Let's begin with a methionine, a long, flexible side chain on a target helix rich in small alanines and serines. That helix and its neighbours form our site, and the target is 2-oxo-4-hydroxy-4-carboxy-5-ureidoimidazoline decarboxylase from Actinomycetes.

Here is the target sequence: MDVTEFNEMSDRAAEALIRPCAAIDSFVDALLAARPYADLATLLATAEAQAATWTMAEVDSALADHPRIGESLSREGSRESSSTDSSERAPAAASVAMSSSEQSGVDLTDEDLAARLRRGNRAYEERFGRIYLVRAAGRSTAELVEILEQRLGNDPVTESSVTAAQLGEIALLRLRGIFS

And here is our starting design, a minibinder of 66 residues: QDDDDDDYEYFLRVAQRIIENSNGMSAEEYDRLLRDAESRVGSEVIRIAFRAIRAYFKYFFSIARR

The two are predicted to dock like this:
Amino acid sequence: MDVTEFNEMSDRAAEALIRPCAAIDSFVDALLAARPYADLATLLATAEAQAATWTMAEVDSALADHPRIGESLSREGSRESSSTDSSERAPAAASVAMSSSEQSGVDLTDEDLAARLRRGNRAYEERFGRIYLVRAAGRSTAELVEILEQRLGNDPVTESSVTAAQLGEIALLRLRGIFS
Amino acid sequence: QDDDDDDYEYFLRVAQRIIENSNGMSAEEYDRLLRDAESRVGSEVIRIAFRAIRAYFKYFFSIARR
């Protein structure tokens, strides 16, 4: 995709590109409102600056449909429980498909790592009330488990900031890929 | 309008296929699947959505090999 194309798209088409990157209305609205962009670097700088303003309510809403690290998902049944009209379901499905590819380095054949990941995810959700979110792209299962076990020791305010930063990293990774 | 709804439903089916096969497809297989899917829809919004996913997967596989 080309930034010039993005600048000239209808709002509906432009939203279809951005929402899979982060399902946050303020993010989508800000990136559309700042069109036209001179270049990709300007678009990414705008996205990064806007992501720094996300509230935890916005972050938590975006995480509601995000898969856990190492989670194998069949989505046939969940379509009905998360269903709105088709134009909102498509960005969510695109985001989950991107998440599945971002986790391609996750290998659960090591039973000890798999057990630690399951226990860590459960402990994380019990302590913080949200899923463990991390940029999985380019990381091994062992790295993701080690990060999880370290982050379990954070105080809740620190961990909220780390979660929001990871969501922003994922959004920027996806924007770079869409506009590559 | 009815054509747009069909295209959205088709997009959801293709996305679901990608999710279900996340461990088994090569970069070339994703590229072929998404090119074929784009050619089958009339909605500009859905064509843009397929192109976005295809561009992302090409980029992702290029950096994931490192």

The methionine is the target's Met98, and the binder faces the surface around it with helices 1 and 3. Every structure and every effect on binding here comes from computation, and none is measured. Each variant is built on the running best, which for now is the starting design.

## Variant 1: V45K

The binder's Val45, in helix 3, rests against the target's Arg12 and Ala13, and this mutation makes it a lysine. Computed against the running best, V45K is strongly negative for binding.

The lysine reaches the target's Ser87, but its positive charge sits close to that of Arg12. Repulsion is the likely explanation, although contacts also shift along the binder's helix 1. We keep the valine.

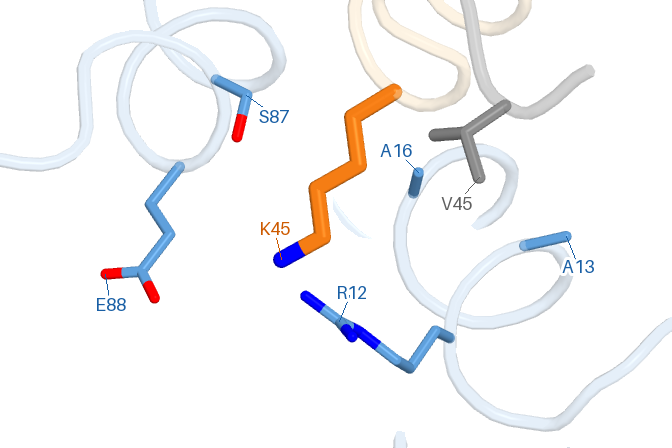
The binder's V45K mutation, with the old side chain in gray, the new one in orange, and target residues including Arg12, Ala13 and Ser87 in blue. In every panel, a dashed line is a polar contact in that particular model; the text counts only contacts that most of the models share.

## Variant 2: L12Y, Y56I and F60H

Here three binder residues change together. Leu12 touches the target's Arg89 and Ala90. Tyr56 lies among the target's Met98, Leu173, Arg174 and Gly177 and hydrogen-bonds to Glu102, while Phe60 covers the target's Ser101, Glu102 and Ala137. It seems from the prediction that this trio, placed in the running best, is unfavorable to binding.

Tyr12 now meets the target's Ser78 and Arg79. Ile56 picks up the target's Ile178 but loses Leu173 and Glu102, and His60 hydrogen-bonds to the target's Ser101 but leaves Ala137. Losing Tyr56's reach and hydrogen bond is a plausible cost, though we cannot single out any mutation. None is kept.

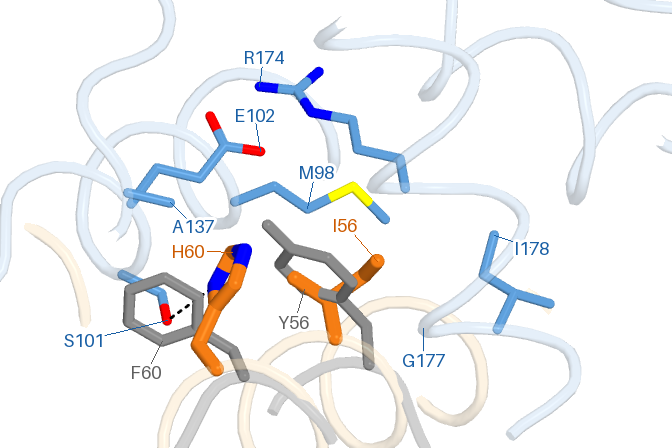
The binder's Y56I and F60H mutations, with target residues including Met98, Ser101, Glu102 and Ala137.

## Variant 3: A15L, A55S and Y59D

The binder's Ala15 touches the target's Ala93, its Ala55 touches the target's Ile178, and its Tyr59 lies across the target's Leu173, Arg176, Gly177 and Ser180. Following A15L, A55S and Y59D, this binder is predicted to bind more weakly.

Leu15 adds the target's Ala97, and Ser55 hydrogen-bonds to the backbone of the target's Met1. Asp59, however, no longer reaches Leu173 or Arg176. Trading a broad ring for a short, charged side chain may outweigh the gains, but the effects are entangled. The starting design stays.

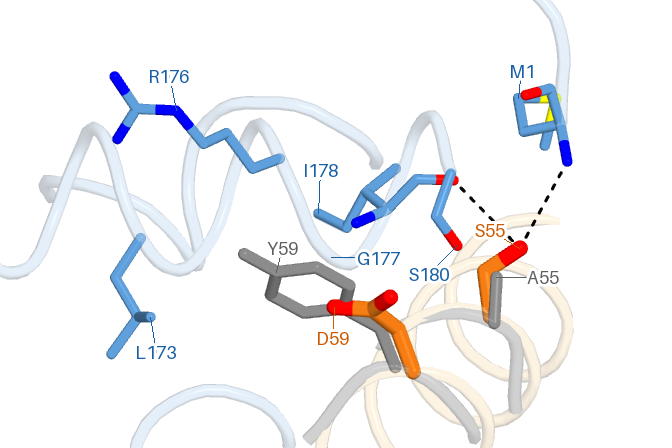
The binder's Y59D and A55S mutations, with target residues including Met1, Leu173, Arg176 and Ile178.

## Variant 4: Y8F

Now we take the hydroxyl off the binder's Tyr8, a helix 1 residue that hydrogen-bonds to the target's Arg12 and leans on Ser86 and Ser87. Compared with the running best, the computed effect of Y8F on binding is about flat.

The phenylalanine sits against the target's Ser86 and Ala90, without the hydrogen bond. Perhaps that bond is worth little in competition with water, or the new packing compensates. Tyrosine stays.

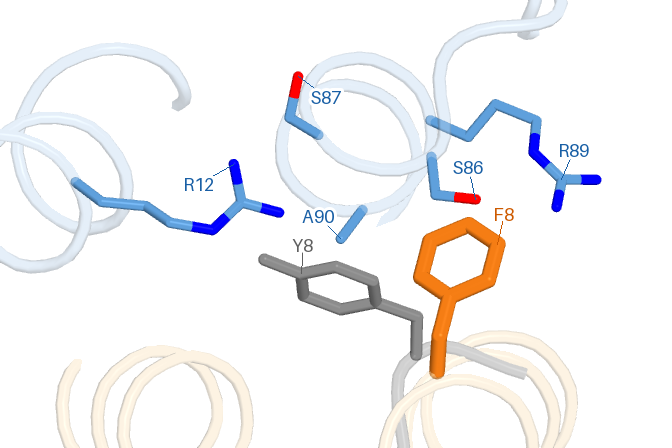
The binder's Y8F mutation near the target's Arg12, Ser86, Ser87 and Ala90.

## Variant 5: L12Q

Back to the binder's Leu12, beside the target's Arg89 and Ala90, which this time becomes glutamine on its own. It seems that L12Q, modelled in the running best, is of little consequence for binding.

The glutamine only grazes the target's Ala93, and the binder's Ser22 parts from the target's Ser100. That suggests the leucine's packing contributes little. We don't carry the mutation forward.

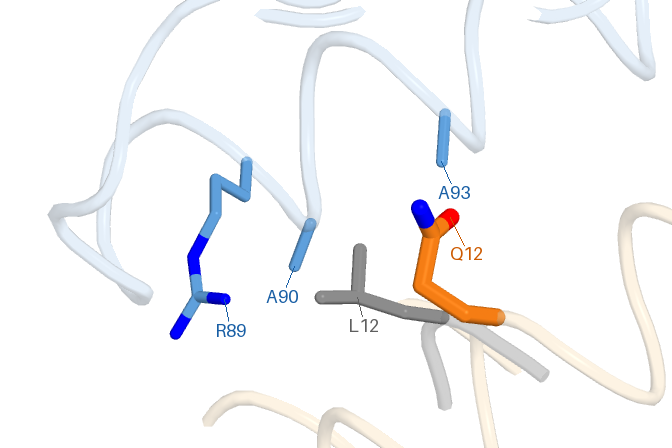
The binder's L12Q mutation beside the target's Arg89, Ala90 and Ala93.

## Variant 6: Q16E

One turn along helix 1, the binder's Gln16 has no lasting contact with the target, and glutamate gives it a negative charge. Following Q16E, the binder is expected to bind about as strongly as before.

Yet Glu16 does form a salt bridge with the target's Arg75. Charged groups give up favorable interactions with water when they pair, which may cancel the benefit here. The running best is unchanged.

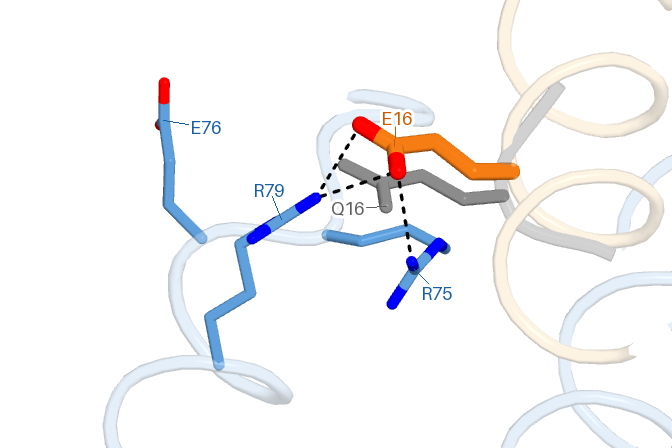
The binder's Q16E mutation with the target's Arg75, Glu76 and Arg79.

## Variant 7: I53L

The binder's Ile53, in helix 3, touches the target's Ala94. Leucine has the same atoms, with the branch one carbon farther from the backbone. Computed against the running best, I53L is positive for binding.

Leu53 now meets our target methionine, Met98, while the binder's Tyr56 slips away from the target's Leu173. Leucine's shape may fit this spot better, and it is also generally more comfortable in a helix. This variant becomes the running best.

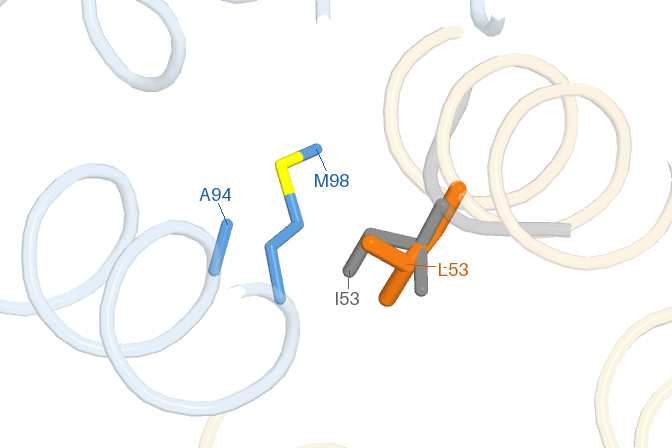
The binder's I53L mutation with the target's Ala94 and Met98.

## Variant 8: N23S

Asn23, in the binder's helix 1, just brushes the target's Ser104, and here it shortens to serine. Placed in the running best, N23S seems to make little difference to predicted binding.

The serine has no persistent partner on the target, so presumably there is little to lose at this edge. We keep asparagine.

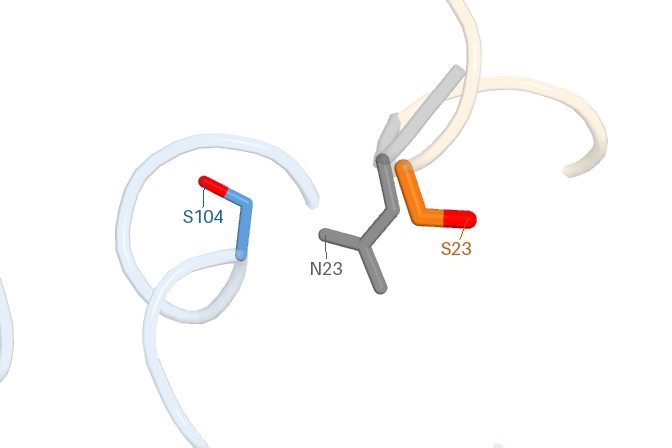
The binder's N23S mutation near the target's Ser104.

## Variant 9: A49L

The binder's Ala49 sits one turn before Leu53 and makes no consistent contact with the target. Following its mutation to leucine, the binder is predicted to bind more strongly.

The longer side chain reaches the target's Ala16 and Ala90, residues far apart in sequence, and the binder's Ile48 next door picks up the target's Met1. The likely gain comes from filling space that alanine leaves empty. A49L joins I53L in the running best.

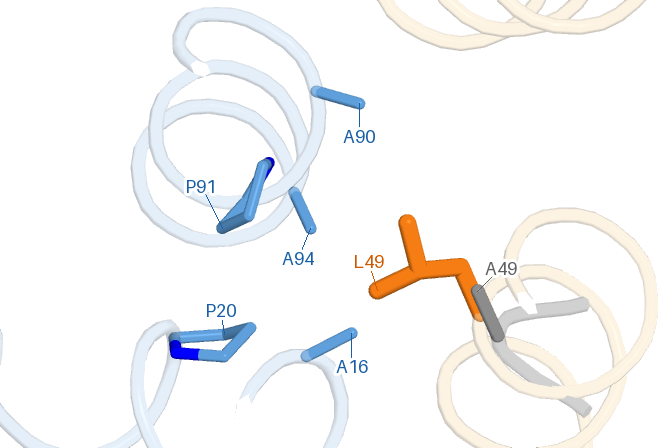
The binder's A49L mutation among the target's Ala16, Pro20, Ala90, Pro91 and Ala94.

## Variant 10: I48A

That neighbour, the binder's Ile48, touches the target's Met1, Met9 and Leu17, and now it is trimmed to alanine. Against the running best, I48A computes as roughly flat for binding.

Alanine retains only Leu17. Elsewhere, the binder's Val45 gains the target's Ala13, and its Tyr56 forms a backbone-to-backbone hydrogen bond with the target's Gly177. Either these compensate or the lost contacts matter little. Isoleucine stays.

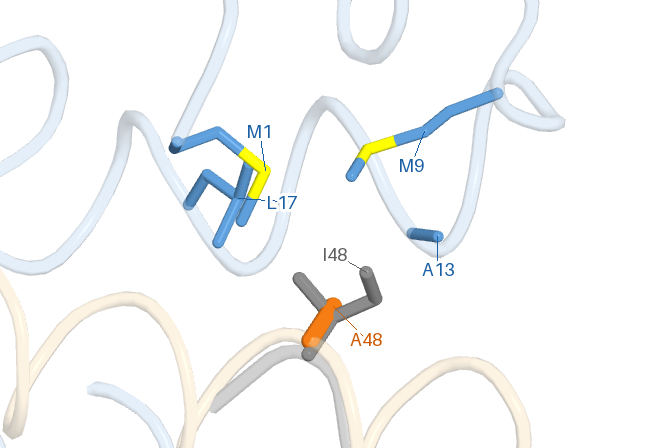
The binder's I48A mutation with the target's Met1, Met9, Ala13 and Leu17.

## Variant 11: G42D

Gly42 lies in a binder loop, without any regular contact with the target. It seems that G42D, placed in the running best, is inconsequential for computed binding.

The aspartate finds no partner either, which probably explains the result. We keep glycine.

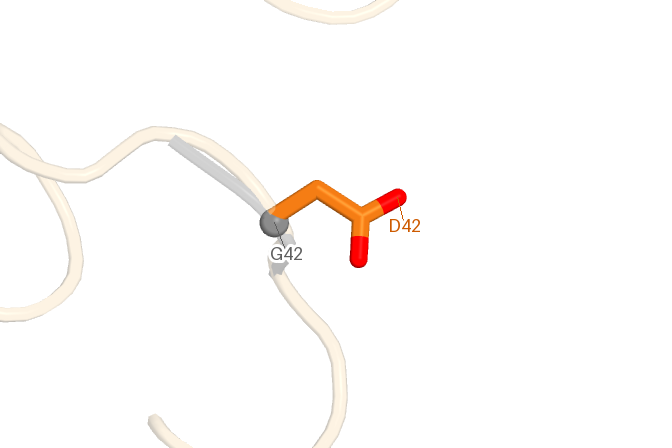
The binder's G42D mutation, with no target residue near enough to be drawn.

## Variant 12: I63V

Near the end of helix 3, the binder's Ile63 makes glancing contact with the target's Leu173, and valine is one carbon smaller. Following I63V, modelled binding is about as strong as before.

The valine loses even that light touch, which apparently contributes little. The mutation is left behind.

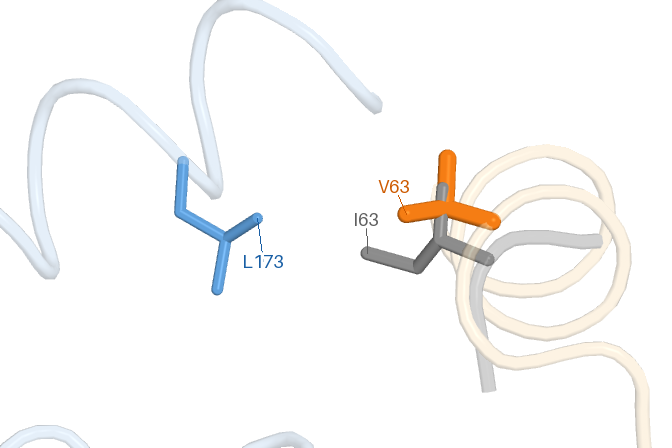
The binder's I63V mutation near the target's Leu173.

## Variant 13: L49H

We return to the binder's Leu49, between the target's Ala16 and Ala90, and put in the polar ring of histidine. Computed against the running best, L49H is essentially flat for binding.

Histidine holds those alanines and adds the target's Pro91. So the advantage over alanine at this position probably owes more to reach and bulk than to leucine's greasy character. Leucine remains in the running best.

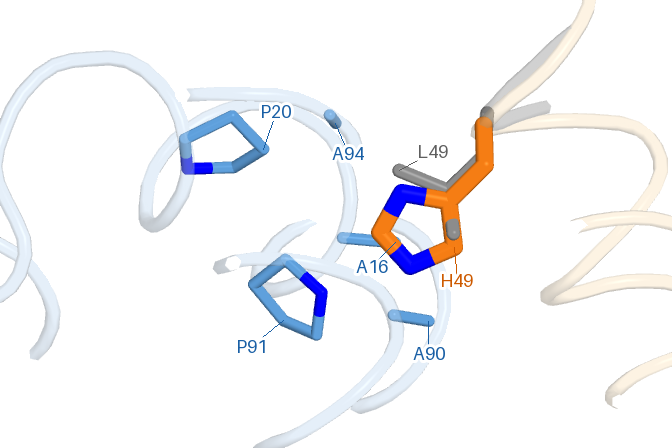
The binder's L49H mutation with target residues including Ala16, Ala90 and Pro91.

## Variant 14: F60W

The binder's Phe60, over the target's Ser101, Glu102 and Ala137, now grows into tryptophan. In the running best, F60W seems to leave predicted binding much as it is.

Tryptophan touches the same residues, while the binder's Phe57 loses the target's Met98. The larger ring appears to find nothing extra to hold, and phenylalanine stays.

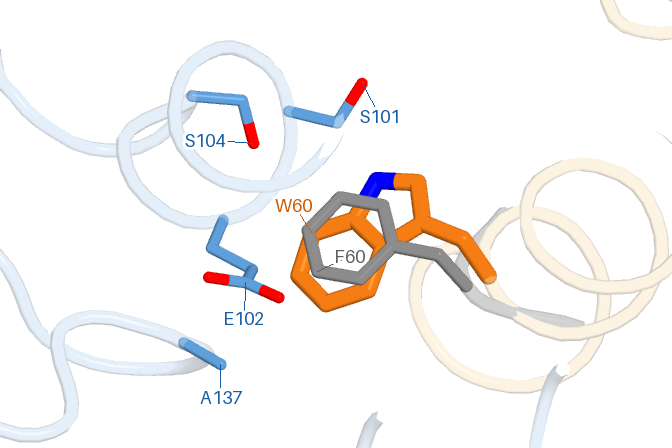
The binder's F60W mutation with the target's Ser101, Glu102, Ser104 and Ala137.

## Variant 15: F11M, A15V and A64F

In helix 1, the binder's Phe11 rests on the target's Ala90 and Ala94, and its Ala15 on the target's Ala93. In helix 3, the binder's Ala64 has no stable contact. Following F11M, A15V and A64F, the binder is predicted to bind more strongly.

Met11 keeps the old partners and adds Ala93. Val15 extends to the target's Arg75 and Ala97, and Phe64 reaches the target's Ala137, Gly138 and Leu173. Other contacts adjust too: the binder's Asp5 hydrogen-bonds to the target's Ser86, and its Leu12 trades the target's Arg89 for Arg75. A closer fit over the alanines and a longer interface could both help, but we cannot divide the credit. All three mutations are kept.

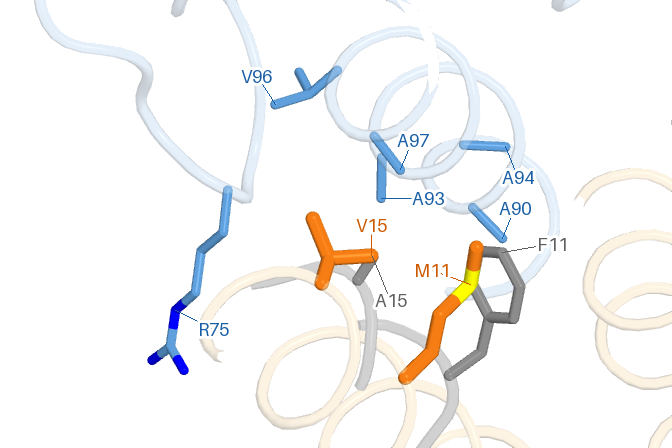
The binder's F11M and A15V mutations, with target residues including Arg75, Ala90, Ala93, Ala94 and Ala97.

## What this target asks of a binder

That variant is the overall best. It carries F11M, A15V, A49L, I53L and A64F, and its predicted binding is far better than that of the starting design.

Here is its sequence: QDDDDDDYEYMLRVVQRIIENSNGMSAEEYDRLLRDAESRVGSEVIRILFRALRAYFKYFFSIFRR

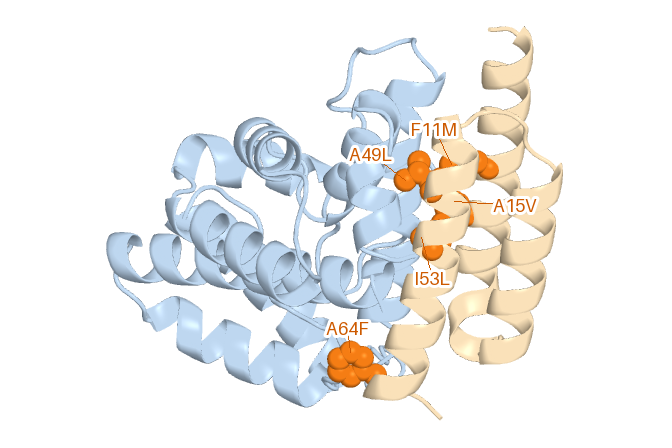
The whole final complex, with the target in pale blue, the binder in pale orange, and side chains that differ from the start as orange spheres.

So what do the predictions favor? Mostly, side chains that fit over the target's small residues. On the binder's helix 3, they prefer leucine to isoleucine at 53, against the target's Met98. At binder position 49 they prefer something larger than alanine, with leucine and histidine about equal, reaching toward the target's Ala90. As a set, they also favor methionine at 11 and valine at 15 over the target's alanine-rich helix, with phenylalanine at 64 by the target's Ala137 and Leu173.

They support keeping the binder's aromatic row as well: tyrosine at 56, hydrogen-bonded to the target's Glu102, tyrosine at 59, and phenylalanine or tryptophan at 60. The case against smaller or more polar residues there rests on combined mutations, so hold it loosely. Binder positions 8, 12, 16, 23, 42, 48 and 63 tolerate the single mutations tried, and even a new salt bridge at 16 brings no clear predicted gain. The clearest thing to avoid is a positive charge at binder position 45, where the predictions favor an uncharged valine beside the target's Arg12.